Biochemist: The target is a DUF4347 domain-containing protein from the bacterium Spirosoma, and the binder is a 64-residue minibinder. These are the two sequences we start from.
Target sequence: MPQYVHVFDMTDSNLGSDRRQRVRNSGNANGIVPVIIEMYGMCNGIGQMVSDIQQRVASGQMRLLAIWGHGWSGGQLIAAGGDAQMGVNEGGAMWAHNLEQYRPSLQQLRPLFTANGRVELRGCQVASGEAGENFMIALARIVNKPVYAATDIQGGQAGLSWNPDQLWNGPLVVANPDGSLACSLYTSLAN
Starting binder sequence: MTKREKFIESFRKAMRDLVDRYEKEVEKLKKSGGSSSDYEKAYKIFIRNSKSLVRFFIRVEKNN

Folding the sequences together gives this model.
Amino acid sequence: MPQYVHVFDMTDSNLGSDRRQRVRNSGNANGIVPVIIEMYGMCNGIGQMVSDIQQRVASGQMRLLAIWGHGWSGGQLIAAGGDAQMGVNEGGAMWAHNLEQYRPSLQQLRPLFTANGRVELRGCQVASGEAGENFMIALARIVNKPVYAATDIQGGQAGLSWNPDQLWNGPLVVANPDGSLACSLYTSLAN
Amino acid sequence: MTKREKFIESFRKAMRDLVDRYEKEVEKLKKSGGSSSDYEKAYKIFIRNSKSLVRFFIRVEKNN
């Protein structure tokens, strides 16, 4: 049975229970019980995330890995909260400059994915610009799965009435392991 | 189909989906009796999202 994994940077005060409840509501509407992983503090965030996923996910069963945290062009926080600055050795975020350092850890995710598995980076502006594009491709190559992220700021969607359970603000960039890029507007838990 | 052709097709689909999203939002506002401010917000979001999509398309095409 496919597993839908959501990793939340709990140190980000803007990712309160509302975001987790939206994930649960979307899962319930689709008959899915999501795997919720909560990341705390400034520990070895990338390594801890991989270890937590490995404990919760059966090999070949991960249809979705979604990471919720603050972001910027070419970076996604995992365990650093809303702090956009990180020490070199903290590993509380992924960005272009540290992906190679953490490749051995991140590659351990590869056997967990289903054939049609994907990664979603839910931070603001993660895919914006050339830096975002390069980061997305690098990560896609490491995990050997498509990576999705938005070019625009995420959140603050009050007043919108369209698809509340898979809400993205603005277009998505899709980066593939072969280095190709695509545009998208939606993702869905049911996919 | 080439990588470039696949990219262009994905852009066409994303633009169609964006227009469809905007139209559905306007229809919901009509049914719910939305204010002028609600319509203006929906339009501004559509325009912003369209610009973001076009900027991404242009940058990728310039690099090919």
What does the site look like?

Structural biologist: It is a mixed surface. Target strands supply a mostly greasy strip, including Val173, Leu181, Ala182 and Cys183. On one side a target helix carries the acidic Glu130 and Glu133; loops add Asp152, Trp162, Pro171, Leu185 and Tyr186. The binder lays two helices across this. Structures and binding outcomes alike come from a prediction model, not from measurement, so whether any of these designs really binds is unknown.

Biochemist: The starting design is our first template. Take F56L, in the binder's second helix, which swaps an aromatic ring for a smaller aliphatic side chain.

Structural biologist: F56L is predicted to leave binding essentially unchanged, so the template stays as it is. Phe56 lies against the target's Val173, Leu181 and Cys183. Leu56 keeps Val173 and Cys183 but loses Leu181. Both side chains are hydrophobic, which probably explains why this greasy spot accepts either.

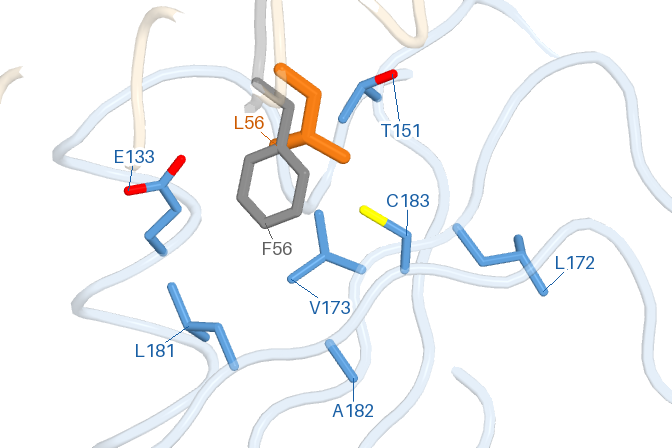
Close-up of F56L, with the old side chain in gray, the new one in orange and the target's residues, including Val173, Leu181 and Cys183, in blue. In every panel, a dashed line is a polar contact in that particular model; some don't hold up in repeat predictions, and the text doesn't count them.

Biochemist: Now E25L, in the first helix, where a charged residue becomes a greasy one.

Structural biologist: This variant is computed to be neither favorable nor unfavorable, and the template is kept. Glu25 has no lasting contact with the target, whereas Leu25 rests on the target's Leu160 and Trp162. Those added contacts bring no predicted gain, and the contacts alone don't say why.

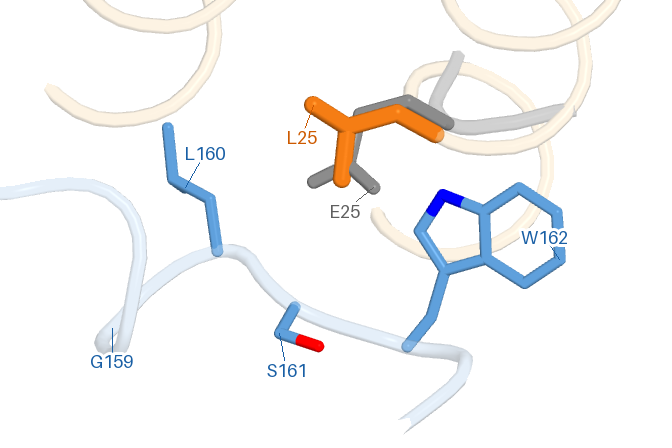
Close-up of E25L beside the target's Gly159, Leu160, Ser161 and Trp162.

Biochemist: The next variant carries two changes, F11I/S52K, one in each helix.

Structural biologist: Together they are predicted to destabilize the complex severely, so neither is carried forward. In the template, Phe11 sits against the target's Cys183, while Ser52 hydrogen-bonds to Asp152 and touches Pro171. The model finds no reliable placement for the variant, so there are no new contacts to read. With both changes made at once, the blame can't be assigned.

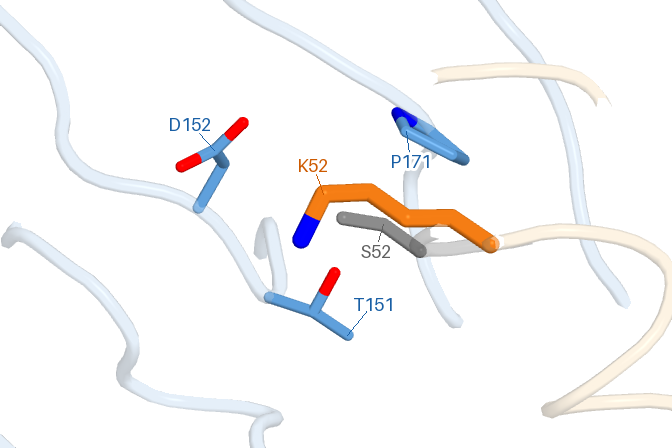
Close-up of S52K near the target's Thr151, Asp152 and Pro171.

Biochemist: What about F7H, in the first helix? It exchanges one ring for a smaller, more polar one.

Structural biologist: F7H is predicted to weaken binding drastically, and the template stands. Phe7 covers the target's Leu181, Ala182 and Cys183. With His7, the model no longer settles on a dependable arrangement. The likely reason is polarity: imidazole is a poorer match than a phenyl ring for a largely hydrophobic patch.

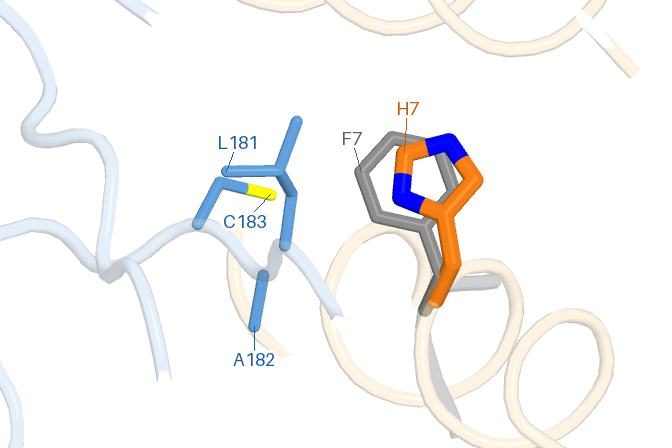
Close-up of F7H at the target's Leu181, Ala182 and Cys183.

Biochemist: Then R21T/E25V, two changes one helical turn apart on the first helix.

Structural biologist: The pair is computed to be clearly unfavorable, and the template remains. Arg21 hydrogen-bonds to the backbone of the target's Leu185 and lies along Leu185 and Tyr186. Thr21 is too short to replace all that and touches Trp162 instead, as does Val25. Losing the arginine's contacts may account for the drop, but the two changes weren't separated.

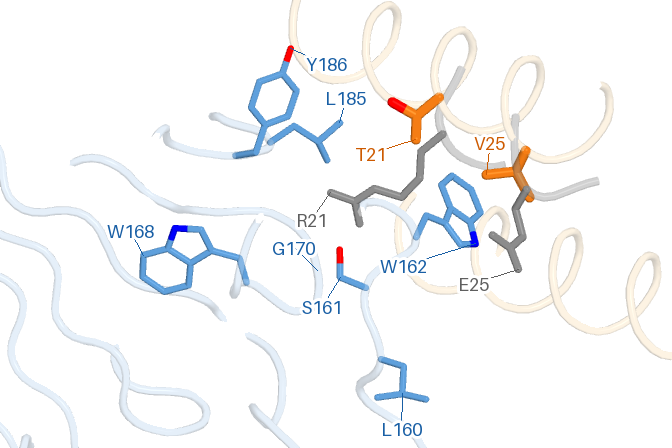
Close-up of R21T/E25V with the target's Trp162, Leu185 and Tyr186 among the residues drawn.

Biochemist: L18F is also in the first helix, and puts a larger aromatic side chain in place of leucine.

Structural biologist: It is predicted to weaken binding plainly, so Leu18 stays in the template. Leu18 contacts the target's Leu185. Phe18 keeps that contact and adds Gly170 and Pro171, and neighboring binder residues even pick up hydrogen bonds. The contact list looks richer, so it doesn't explain the loss.

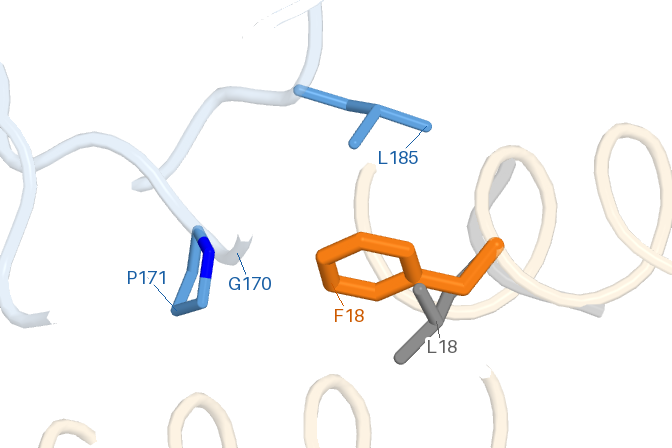
Close-up of L18F against the target's Gly170, Pro171 and Leu185.

Biochemist: Consider R59H, toward the end of the second helix, facing the acidic side of the site.

Structural biologist: R59H is predicted to destabilize the complex to a clear degree, and it is not adopted. Arg59 forms a salt bridge with the target's Glu133 and packs on Gly129. His59 still hydrogen-bonds to Glu133 and touches Glu130, but the salt bridge is gone. Histidine is often uncharged near neutral pH, so a weaker charge match is a reasonable inference.

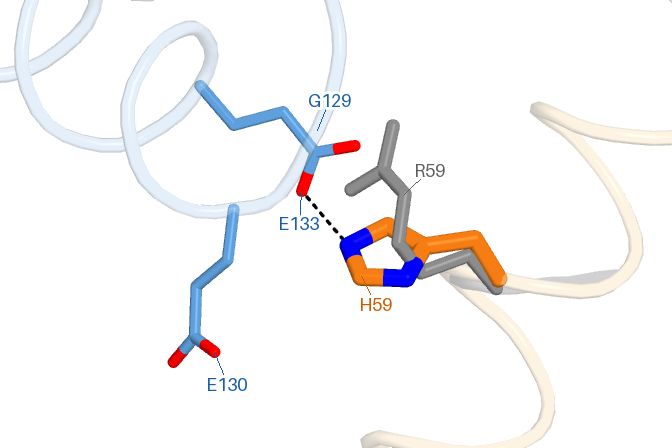
Close-up of R59H with the target's Gly129, Glu130 and Glu133.

Biochemist: Another double variant, S10W/R21V, places a large aromatic residue and a small aliphatic one on the first helix.

Structural biologist: Binding is predicted to weaken very sharply, so the template is unchanged. Ser10 is a small residue that packs on the target's Ala182 and Cys183 and hydrogen-bonds to the backbone of Cys183. Arg21 serves Leu185 and Tyr186 as before. The variant gets no trustworthy placement. Tryptophan's bulk may not fit where serine sits so close, but the loss of Arg21 could matter as well.

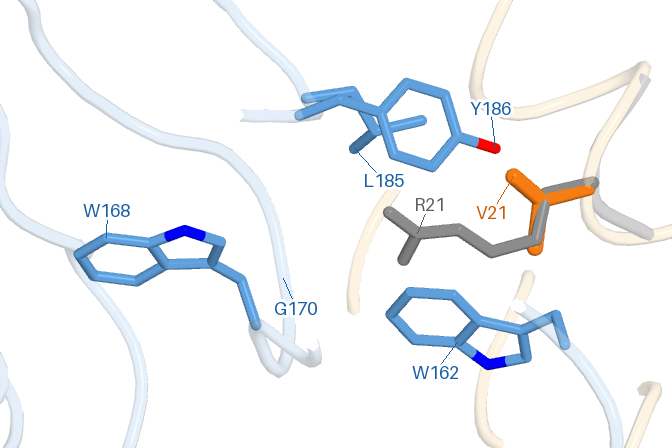
Close-up of R21V, laid onto the earlier design's pose, near the target's Trp162, Trp168, Gly170, Leu185 and Tyr186.

Biochemist: S52T/F56I changes two second-helix positions we have already met, adding a methyl group at one and a branched aliphatic side chain at the other.

Structural biologist: The pair is predicted to strengthen binding, and both changes enter the template. Thr52 keeps the hydrogen bond to the target's Asp152 and the contact with Pro171, and now also packs on Asp152. Ile56 gives up Leu181 but holds Val173 and Cys183 while adding Thr151 and Pro171. Elsewhere, Leu18, Tyr22 and Glu25 now reach the target's Trp162, while Arg21 loses its bond to the Leu185 backbone. Better packing is a plausible reason, though the credit can't be divided between the two.

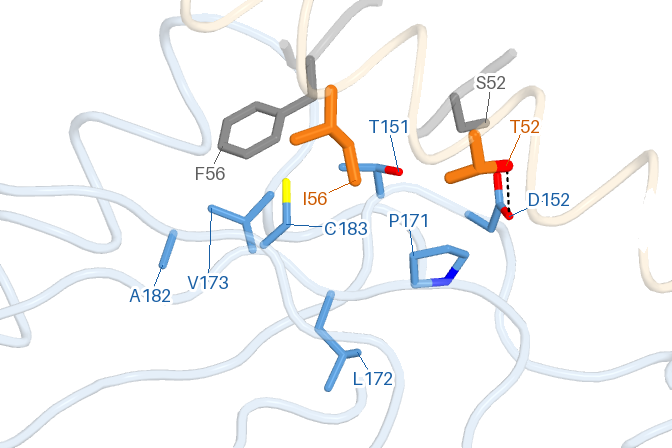
Close-up of S52T/F56I with target residues including Thr151, Asp152, Pro171, Val173 and Cys183.

Biochemist: With Thr52 and Ile56 in place, consider N63R, near the end of the second helix.

Structural biologist: N63R is computed to be favorable, and Arg63 joins the template. Asn63 only grazes the target's Glu130 and Glu133. Arg63 forms a salt bridge with Glu133 and a hydrogen bond to Asn134. A positive charge beside an acidic helix is the likely benefit, and since this change stands alone, the gain belongs to it.

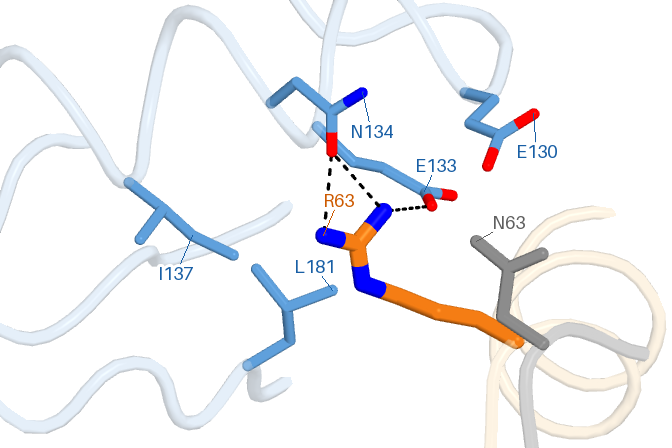
Close-up of N63R with the target's Glu130, Glu133, Asn134, Ile137 and Leu181.

Biochemist: At the other end of the interface is K6Y, early in the first helix.

Structural biologist: This one is predicted to strengthen binding too, and Tyr6 is carried forward. Lys6 makes only slight contact with the target's Asp178. Tyr6 hydrogen-bonds to Asn176 and packs on Ser180, Leu181 and Ala182. A side chain that is both aromatic and polar probably suits this mix of greasy and polar neighbors better than lysine does.

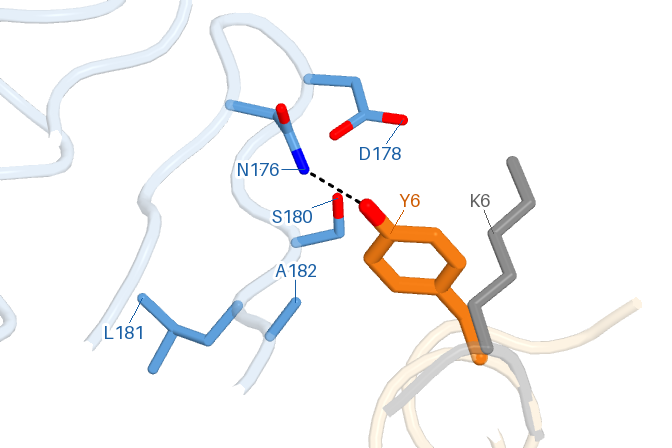
Close-up of K6Y with the target's Asn176, Asp178, Ser180, Leu181 and Ala182.

Biochemist: D17E keeps the charge on the first helix and makes the side chain slightly longer.

Structural biologist: It is predicted to make no real difference, so Asp17 stays. Both Asp17 and Glu17 pack on the target's Leu185. With the charge and the main contact preserved, an even result is unsurprising.

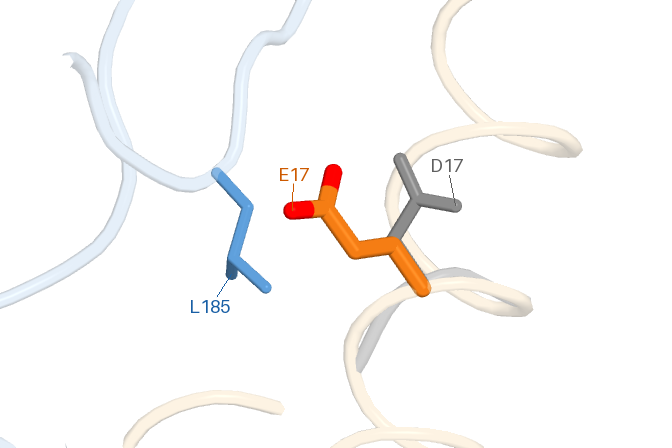
Close-up of D17E at the target's Leu185.

Biochemist: T52A returns to a position that is already changed, and removes its hydroxyl group.

Structural biologist: Predicted binding holds steady, and the template keeps Thr52. Ala52 still packs on the target's Pro171 but loses the hydrogen bond to Asp152. Asn49 also loses its contacts with Pro171 and Tyr186. That hydrogen bond therefore seems to contribute little in this context.

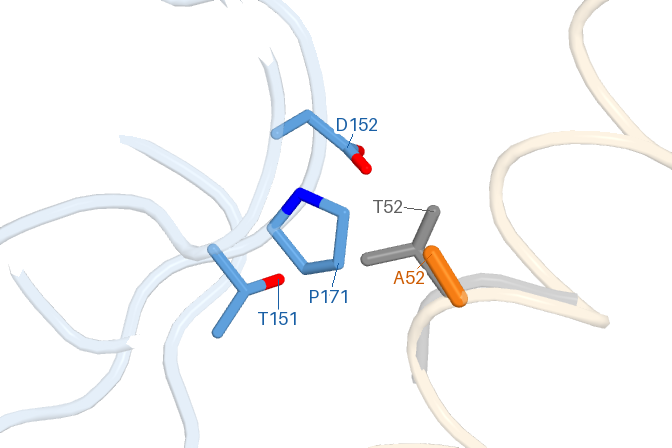
Close-up of T52A with the target's Thr151, Asp152 and Pro171.

Biochemist: Next is R48K/I56M, which keeps a positive charge at one position and puts a longer, more flexible side chain at the other.

Structural biologist: The combination is computed to be about neutral, and neither change is taken up. Arg48 barely meets the target's Asp152 and Asn169, whereas Lys48 forms a salt bridge with Asp152. Met56 keeps all of Ile56's contacts and adds Leu172. These apparent gains don't show up in predicted binding, and the contacts don't reveal why.

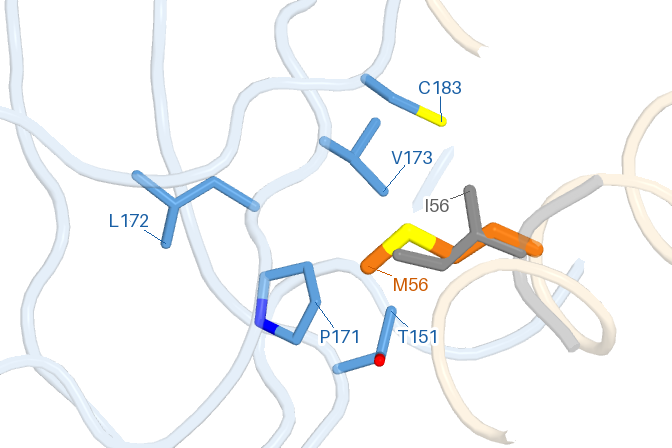
Close-up of I56M with the target's Thr151, Pro171, Leu172, Val173 and Cys183.

Biochemist: And R48L, which removes the charge at that same position?

Structural biologist: R48L is predicted neither to strengthen nor to weaken binding appreciably, so Arg48 remains. Leu48 has no lasting contact with the target. As Arg48's own contacts are slight, there is probably little to lose.

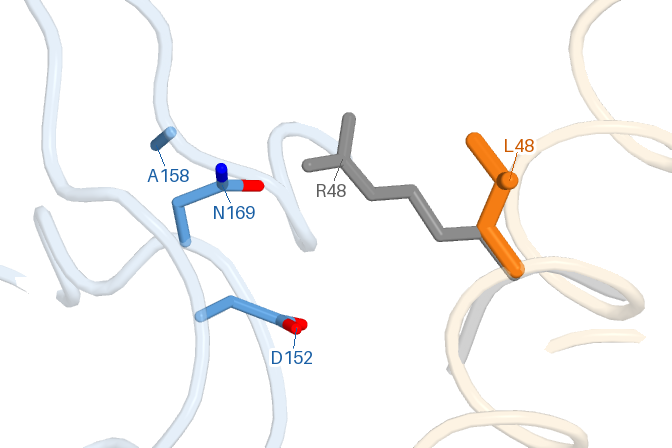
Close-up of R48L near the target's Asp152, Ala158 and Asn169.

Biochemist: I56W/R63Y puts aromatic residues at two positions changed earlier in the second helix.

Structural biologist: The pair is predicted to destabilize the complex severely, and the template keeps Ile56 and Arg63. Ile56 packs on the target's Thr151, Pro171, Val173 and Cys183; Arg63 pairs with Glu133 and hydrogen-bonds to Asn134. The model offers no reliable position for the variant. Tryptophan's size and the lost positive charge are both possible causes, and nothing here separates them.

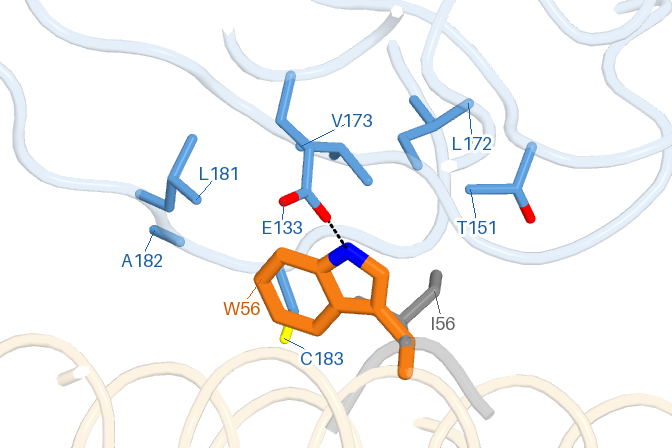
Close-up of I56W with target residues including Thr151, Leu172, Val173, Leu181 and Cys183.

Biochemist: So which design is the best overall?

Structural biologist: It is the template that now carries K6Y, S52T, F56I and N63R, and it is predicted to bind much more strongly than the starting design.
Best design sequence: MTKREYFIESFRKAMRDLVDRYEKEVEKLKKSGGSSSDYEKAYKIFIRNSKTLVRIFIRVEKRN

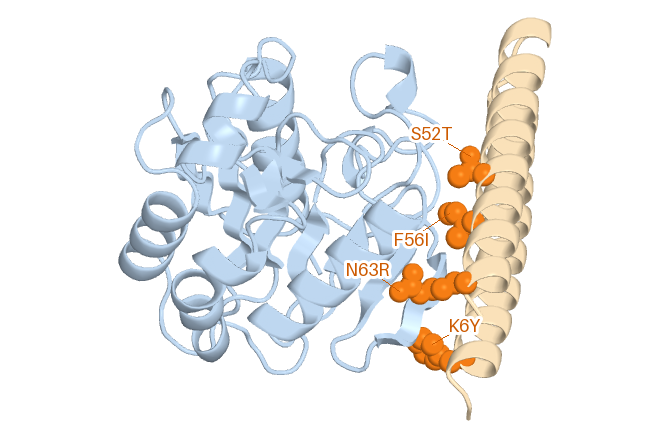
The whole final complex, with the target in pale blue, the binder in pale orange and the side chains that differ from the start as orange spheres.

Biochemist: What, then, does this target want from a binder?

Structural biologist: The predictions favor a greasy center with positive charge at one end. At position 7, facing the target's Leu181, Ala182 and Cys183, they favor phenylalanine over histidine. Position 56, against Val173 and Cys183, accepts medium-sized hydrophobic side chains; tryptophan is a risk, though it was tried only alongside the loss of Arg63. Leucine is preferred to phenylalanine at position 18.

Near the target's Glu133, arginine is favored at both 59 and 63. At position 6, tyrosine outdoes lysine by combining ring packing with a hydrogen bond to Asn176.

Biochemist: And where is the advice softer?

Structural biologist: Keeping Arg21, Ser10 and Phe11 is prudent, but each was changed only together with another residue. Position 52 takes threonine or alanine equally well; lysine there appeared only in a failing pair. Positions 17 and 48 tolerate the substitutions tried, as does position 25 with leucine, so they look like poor places to seek affinity. The broader caution is that extra contacts did not reliably bring stronger predicted binding. What the predictions reward most clearly is matching the side chain to its surroundings: hydrophobic on the strand surface, positive beside the acidic helix, and nothing polar in place of Phe7.